# Fitting an antibody to a bacterial GrpB family protein

How does an antibody grip a surface that mixes charges of both signs with small alanines and exposed backbone? That is the problem posed by this patch of helices and loops on a bacterial GrpB family protein.

Target sequence: MTEYPREVRERSVGTPEQHASGLVGERPARWDHIVIEDYDPSWVTRFDDAAAPIRSALGSQIIALEHVGSTSVPGLPAKPIIDIDLTIADTENEAAYLPPLATLGYRLILREPWWHGHRMLIPPDADVNLHVWPPDSPELLRHRLFRDWLRTHPDDRAHYAETKHRVARATAADPATYNMGKNEVIDDIFTRIFATPA

Starting antibody Fv: VH: QVQLVQSGAEVKKPGASVKVSCKGSGYTFTRAIIHWVRQAPGQRLEWIGEIDAEDGITKYNQKFKGRVTLTVDISASTAYMELSSLRSEDTAVYYCARREYDYRTGELKVIWGQGTLVTVSS VL: DVVMTQSPLSLPVTPGEPASISCRSSQSLFNYEEGNFLNWYLQKPGQSPQLLIYGASNRYSGVPDRFSGSGSGTDFTLKISRVEAEDVGVYYCMQNFQLPKTFGQGTKVEIK

In silico complex, binder last:
């Protein structure tokens, strides 16, 4: 019986110093005013509209480009920010992908090499989180597993949606303690994911 | 109008317990998180804990190590903080604060009670 | 526990002049999804505390726009662009990044 590697099965935990050092761009003030919305079918279209220019700008550098996160799950309430996982062979070679993405207006916000080579960019409207990963990142598989599970498991989708509303109630001006509760629900869903062979 | 009215000042001996009430007016109490904070004379504010009025989930400052219990009576729109095994250093003004966030509109409301002086003297 | 350190602890001001209060945390309060977990409160003489700024830079409803918050990570600033007589009191920063929630020492703002 084949099990997933530990780094796929367990959530990656950074130190406070690692999290602090990752911010290299200005966090958009707009994010503080975005609220959770009911699922909007146009989020699929927004992903497609964002993905097309990225494919054109990066061409053969792209190993994969996937819609992930809550907006990729039909029926799941979410903040209307499209999460995209972009797989590039070597995220340390920023000169290869940052200038082409800059022509689309994307700016680098997070540089987190300690988190499996992670970078995150946002466009001018701050309505997309473009995550950049190397192919061996366990986060790529974790994001896909979580998305696909919620797409096909209405009970866990509802459970996660309820948790998101409870977290939003708890975290306006006070987010830290409830983030731990959200992580517990995510980890619990992953226990069911890993208990169910693909 | 939403207001928080706390119970009156109390004088206690060391080893006793105190239960401070925090009564809300208005119909939105069930969507609130009730925080408890204290301020000893001349000292900074100190967070005691909080209770989510909707589901009863509590979080406590470990400094109080099981001496504090937070509860809510929804039907009476009243939150309670009970502090046991009182010591002279527990002399402080105790505040409740209600925080309510509407995740659909993004509206945040924060209201404080007037404070309750608890004096612990031998 | 996260230690919050304010500077100055006493701030005599002249009405109409700007004022600035510093708050430093012993560890980063930043999360990229949620921002900085830093609030500012004012306790006017004889009153309960009141929220001024949450998330480092978001003004609470009804707070005049002369109040602004800035900073990220470990270093934060509250500014009052033009101090008014009603602004006297003790200002506290508070972190809600991890339990227990902790406050700074307070900065007493007084009219000269």
């Amino acid at each position: 019986m084949t099990e997933y590697p530990r780094e796929v099965r367990e959530r990656s935990v950074g130190t406070p110093e690692q999290h602090a050092s990752g911010l290299v761009g200005e966090r958009p003030a707009r994010w503080d005013h975005i609220v959770i919305e009911d699922y909007d079918p146009s989020w699929v279209t927004r992903f497609d509209d964002a993905a097309a220019p990225i494919r054109s700008a990066l061409g053969s550098q792209i190993i994969a480009l996937e819609h992930v996160g809550s907006t990729s799950v039909p029926g799941l309430p979410a903040k209307p920010i499209i999460d995209i996982d972009l797989t590039i062979a070597d995220t340390e070679n920023e000169a290869a992908y940052l200038p082409p993405l800059a022509t689309l207006g994307y700016r680098l916000i997070l540089r987190e090499p300690w988190w499996h080579g992670h970078r995150m960019l946002i466009p001018p409207d701050a309505d997309v989180n473009l995550h950049v990963w190397p192919p061996d990142s366990p986060e790529l598989l974790r994001h896909r597993l979580f998305r696909d599970w919620l797409r096909t498991h209405p009970d866990d989708r509802a459970h996660y949606a309820e948790t998101k509303h409870r977290v939003a109630r708890a975290t306006a001006a006070d987010p830290a303690t409830y983030n731990m509760g959200k992580n517990e629900v995510i980890d619990d869903i992953f226990t069911r994911i890993f208990a169910t062979p693909a | 109008q939403v207001q928080l009215v706390q119970s009156g000042a109390e004088v206690k001996k060391p080893g006793a317990s105190v239960k401070v009430s925090c009564k809300g007016s208005g119909y939105t109490f069930t969507r609130a998180i009730i925080h408890w904070v204290r301020q000893a004379p001349g000292q900074r504010l100190e967070w005691i804990g909080e209770i989510d009025a909707e589901d009863g989930i509590t979080k406590y400052n470990q400094k109080f190590k099981g001496r504090v219990t937070l509860t809510v009576d929804i039907s009476a729109s009243t939150a309670y903080m009970e502090l046991s095994s009182l010591r002279s250093e527990d002399t402080a003004v105790y505040y409740c604060a209600r925080r309510e966030y509407d995740y659909r509109t993004g509206e945040l409301k924060v209201i404080w009670g007037q404070g309750t002086l608890v004096t612990v003297s031998s | 526990d996260v230690v919050m350190t304010q500077s100055p602890l006493s701030l005599p001001v002249t009405p109409g002049e700007p004022a600035s209060i510093s708050c430093r945390s012993s560890q980063s309060l930043f999360n990229y999804e949620e921002g900085n977990f830093l609030n500012w409160y004012l306790q006017k003489p004889g009153q309960s505390p009141q929220l001024l700024i949450y998330g480092a830079s978001n003004r609470y409803s009804g707070v005049p726009d002369r109040f602004s918050g800035s900073g990220s990570g470990t270093d934060f600033t509250l500014k009052i662009s033009r101090v008014e007589a009603e602004d006297v009191g003790v200002y506290y920063c508070m972190q809600n990044f991890q339990l227990p929630k902790t406050f700074g020492q307070g900065t007493k703002v007084e009219i000269k």

Binder residues carry H: for the heavy chain or L: for the light, while target residues have no prefix. Numbering is sequential along each chain and follows no antibody scheme. Every structure and outcome here is a computed prediction, not a laboratory measurement. Each trial alters the incumbent, the best design so far.

## 1. H:R99I

Problem: H:R99, in CDR-H3, forms a salt bridge with D174 and hydrogen bonds to the backbone of R169, A170 and A172. What happens with isoleucine in its place?

Solution: Predicted affinity falls, and the starting design stays. The variant cannot be placed reliably on the target, probably because a hydrocarbon side chain can supply none of those polar bonds.

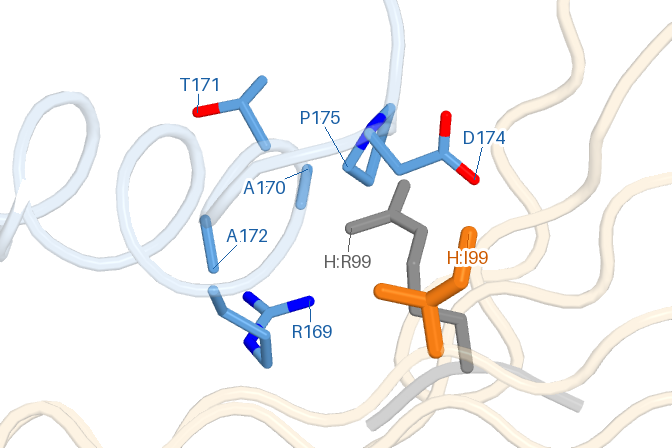
H:R99I beside R169, A170, A172 and D174, with the old side chain gray, the new one orange and target residues blue. Dashes in these pictures mark polar contacts in a single prediction; some don't hold up in repeat predictions, and the text doesn't count them.

## 2. H:Y103V

Problem: H:Y103, also in CDR-H3, rests against the target's H165. How does the smaller valine fare?

Solution: Predicted affinity rises, making this the incumbent. Valine touches H165, A168 and R169, and its backbone hydrogen bonds to that of I36. H:Y101 gains a bond to the I34 backbone, though the salt bridge from H:D55 to R166 goes. A compact side chain may let the loop settle closer.

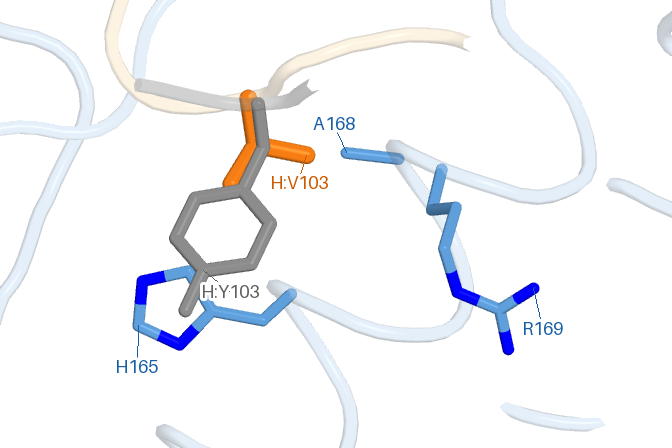
H:Y103V with target residues H165, A168 and R169.

## 3. H:R31S and L:Y54F

Problem: H:R31 only grazes R169, while the framework residue L:Y54 lies against A173. What follows from swapping them for serine and phenylalanine?

Solution: The pair is dropped, as predicted affinity falls. Serine still grazes R169 and phenylalanine still meets A173, so the contacts do not explain the loss.

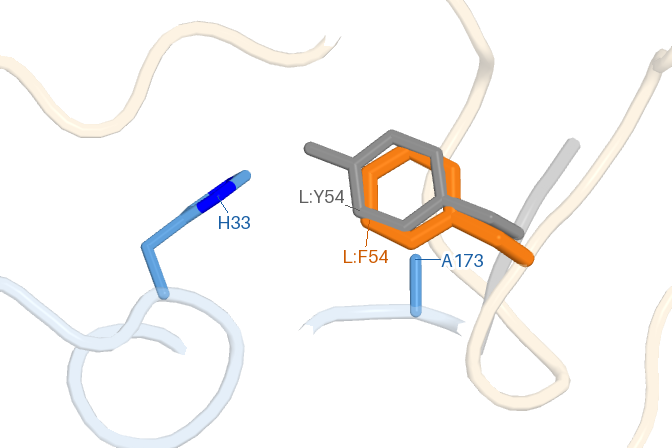
L:Y54F with target residues H33 and A173.

## 4. L:S57H and L:N96W

Problem: L:S57 in CDR-L2 brushes D32, and L:N96 in CDR-L3 hydrogen bonds to the A173 backbone. What do histidine and tryptophan do here?

Solution: Predicted affinity falls sharply, and neither is kept. No dependable binding arrangement emerges. Tryptophan may crowd a spot suited to a small amide, but this trial cannot separate the swaps.

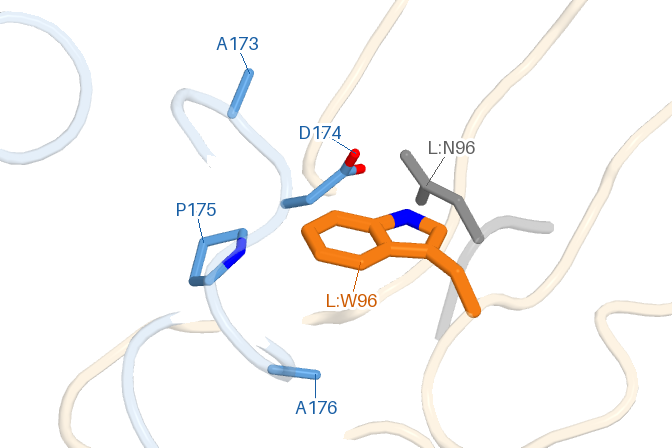
L:N96W with A173, D174, P175 and A176.

## 5. L:Y32F

Problem: L:Y32 in CDR-L1 leans on L110 and hydrogen bonds through its backbone to R27. Does removing its hydroxyl matter?

Solution: There is a steep fall in predicted affinity, so tyrosine stays. The variant's placement is uncertain. Phenylalanine could in principle keep both interactions, which leaves the cause unclear.

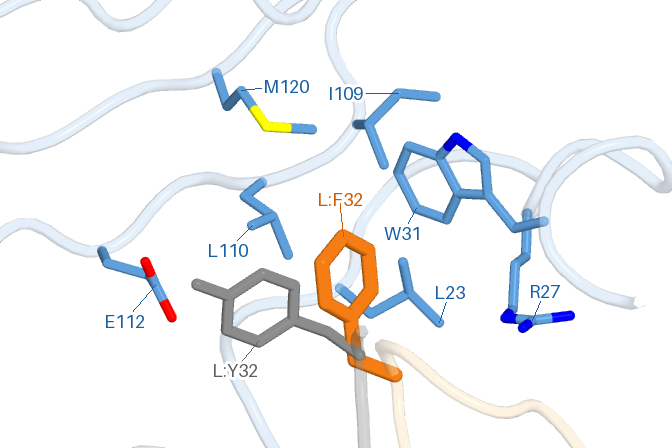
L:Y32F among L23, R27, W31 and L110.

## 6. H:Y101E

Problem: H:Y101 in CDR-H3 lies against I34, R169 and A172 and hydrogen bonds to the I34 backbone. What if it becomes glutamate?

Solution: Predicted affinity falls a long way, and the incumbent stands. The complex has no trustworthy geometry. Although R169 offers an opposite charge, glutamate probably cannot replace the ring's broad surface and reach.

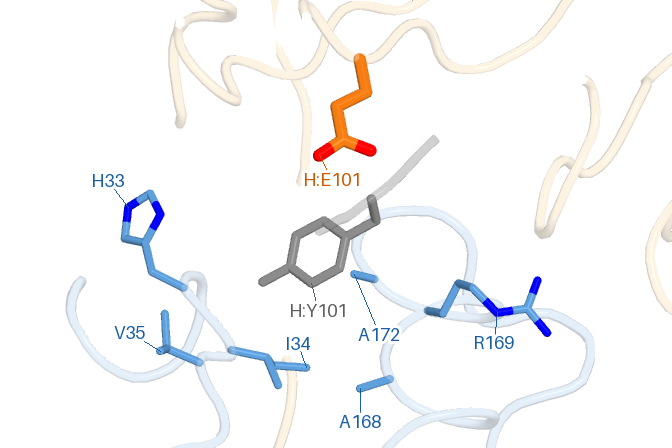
H:Y101E, laid onto the earlier design's pose, with I34, R169 and A172.

## 7. H:R104K and L:F37M

Problem: H:R104 in CDR-H3 skims V35 and I36, and L:F37 in CDR-L1 sits against P175. How do lysine and methionine compare?

Solution: Together they raise predicted affinity, and both carry forward. Lysine forms a salt bridge with D38, methionine keeps the P175 contact, and L:N39 bonds to the A173 backbone. The hydrogen bonds to I34 and I36 are lost. The new charge pair or methionine's flexibility may help, but neither swap is tested alone.

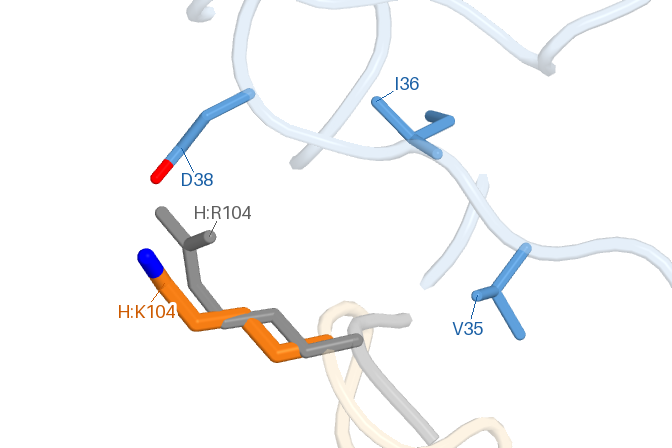
H:R104K with V35, I36 and D38.

## 8. L:E33R

Problem: L:E33 in CDR-L1 hydrogen bonds to R27 through its backbone. What does reversing its charge do?

Solution: Predicted affinity rises, and arginine joins the incumbent. The R27 bond persists and the heavy chain's bonds to I34 and I36 return, while L:N58 loses its bond to D32. This region may prefer a positive charge, although no new contact of the arginine shows why.

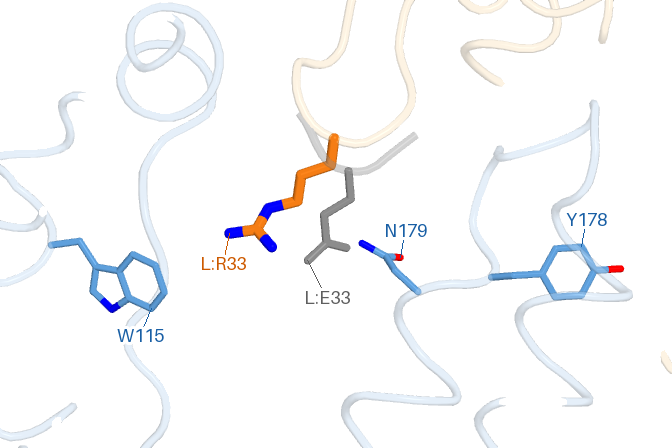
L:E33R with W115, Y178 and N179.

## 9. H:K59N

Problem: H:K59 in CDR-H2 makes only glancing contact with T177. What changes with asparagine?

Solution: Predicted affinity holds about level, so lysine remains. Asparagine is just as marginal a contact, although H:E50 gains a hydrogen bond to T177. The lysine's charge seems to contribute little.

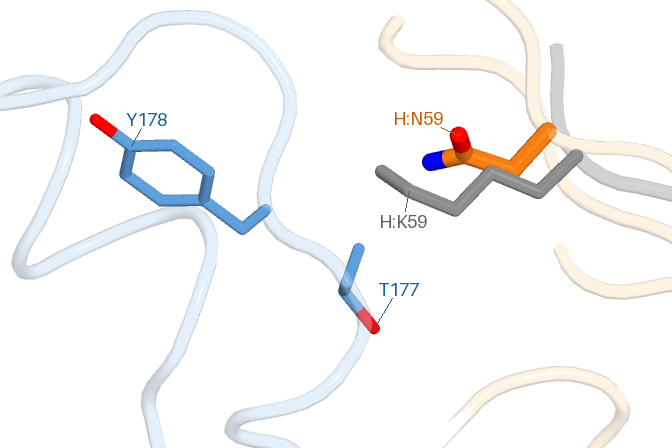
H:K59N with T177 and Y178.

## 10. L:R33D

Problem: L:R33 holds R27 by a backbone hydrogen bond. How does aspartate do in this position?

Solution: Arginine stays, because predicted affinity falls. The R27 bond survives, but those to I34 and I36 vanish, as does a contact between L:Y32 and L23. Both acidic residues trail arginine here, which suggests that charge matters.

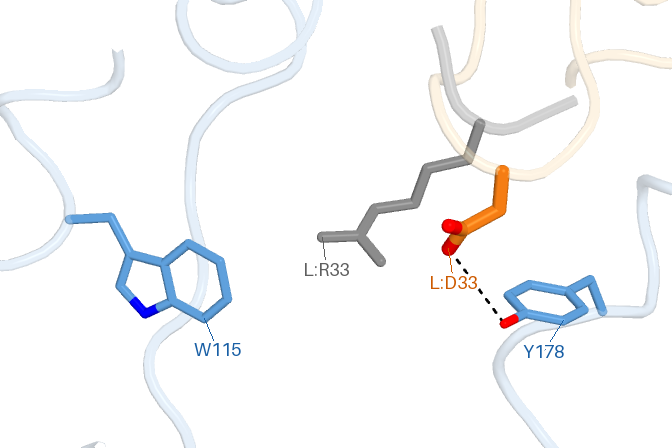
L:R33D with W115 and Y178.

## 11. L:Y32V

Problem: L:Y32 now touches L23 and L110 and retains its backbone bond to R27. What is the effect of valine?

Solution: Predicted affinity rises, and the swap is kept. Valine leaves L110, nestles against A20, S21 and L23, keeps the R27 bond and adds a backbone-to-backbone bond with the target's H19. Its neighbour L:R33 gains a salt bridge with E112. Since phenylalanine also lacks the hydroxyl and fares badly, the benefit probably comes from a smaller, branched shape that lets the loop reseat.

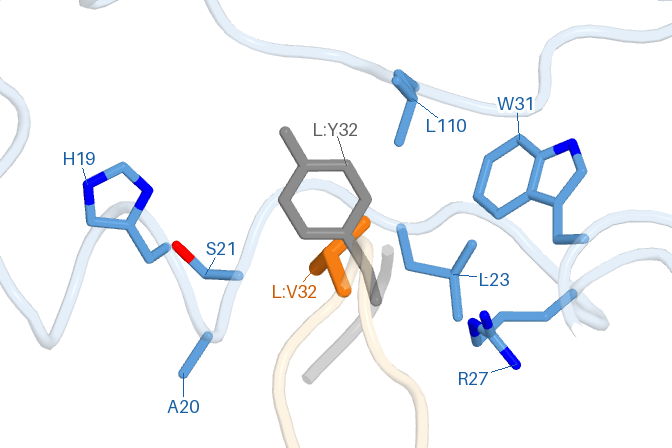
L:Y32V among target residues H19, A20, S21, L23 and R27.

## 12. L:Y54F

Problem: L:Y54 still lies against A173. What does phenylalanine do on its own?

Solution: Predicted affinity is essentially unchanged, and tyrosine is retained. The ring still meets A173, so the hydroxyl looks dispensable. This points to H:R31S as the cost in trial 3, though the incumbent has changed since then.

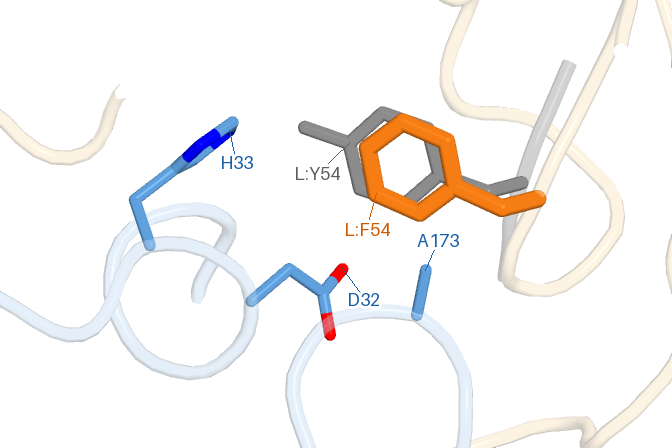
L:Y54F with target residues D32, H33 and A173.

## 13. H:E54N

Problem: H:E54 in CDR-H2 touches R166 and forms salt bridges with it and R169. What happens with neutral asparagine?

Solution: Predicted affinity hardly moves, and the swap is not adopted. Asparagine makes no lasting target contact. Perhaps these salt bridges repay little more than the cost of stripping water from their charges.

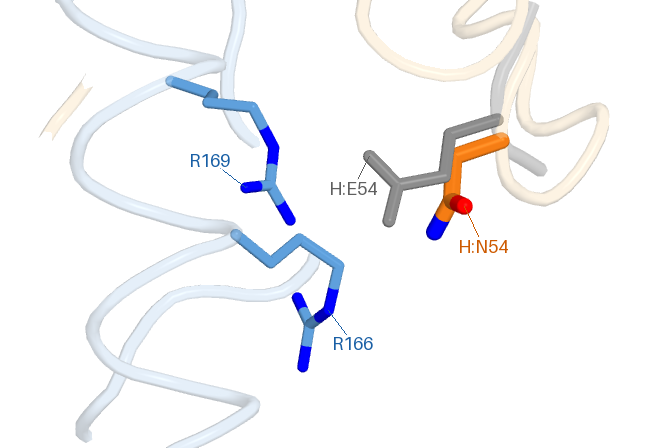
H:E54N with R166 and R169.

## 14. H:D55Q

Problem: Neighbouring H:D55 also forms a salt bridge with R166. How does glutamine compare?

Solution: The incumbent remains, with predicted affinity about the same. Glutamine rests against R166, and H:E54 loses its own bridge to that arginine. Charge pairing with R166 again appears optional.

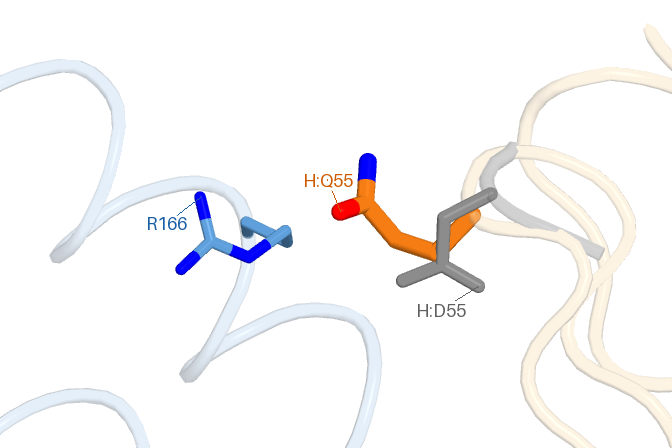
H:D55Q with R166.

## What this target wants from a binder

The best design comes from trial 11 and combines H:Y103V, H:R104K, L:Y32V, L:E33R and L:F37M. Its predicted affinity is far above that of the start.

Final sequences: VH: QVQLVQSGAEVKKPGASVKVSCKGSGYTFTRAIIHWVRQAPGQRLEWIGEIDAEDGITKYNQKFKGRVTLTVDISASTAYMELSSLRSEDTAVYYCARREYDVKTGELKVIWGQGTLVTVSS VL: DVVMTQSPLSLPVTPGEPASISCRSSQSLFNVREGNMLNWYLQKPGQSPQLLIYGASNRYSGVPDRFSGSGSGTDFTLKISRVEAEDVGVYYCMQNFQLPKTFGQGTKVEIK

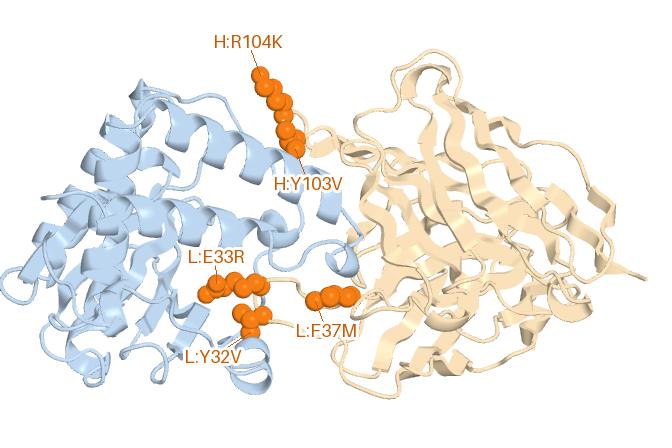
The whole final complex, with the target pale blue, the binder pale orange and side chains that differ from the start as orange spheres.

The predictions favor a polar grip on the stretch from R169 to A176. H:R99, L:N39 and L:N96 bond to its backbone, while H:R99 and L:K101 pair with D174 and the ring of H:Y101 covers R169 and A172.

Around this core, they favor compact valines at H:103 and L:32, where binder and target backbones meet, and arginine at L:33 near E112. Lysine at H:104 and methionine at L:37 are supported only as a pair. H:54, H:55, H:59 and L:54 each tolerate the swap tried.

The predictions argue against isoleucine at H:99, glutamate at H:101, acids at L:33 and phenylalanine at L:32. They also disfavor the bulky combination of L:S57H and L:N96W and, less certainly, serine at H:31.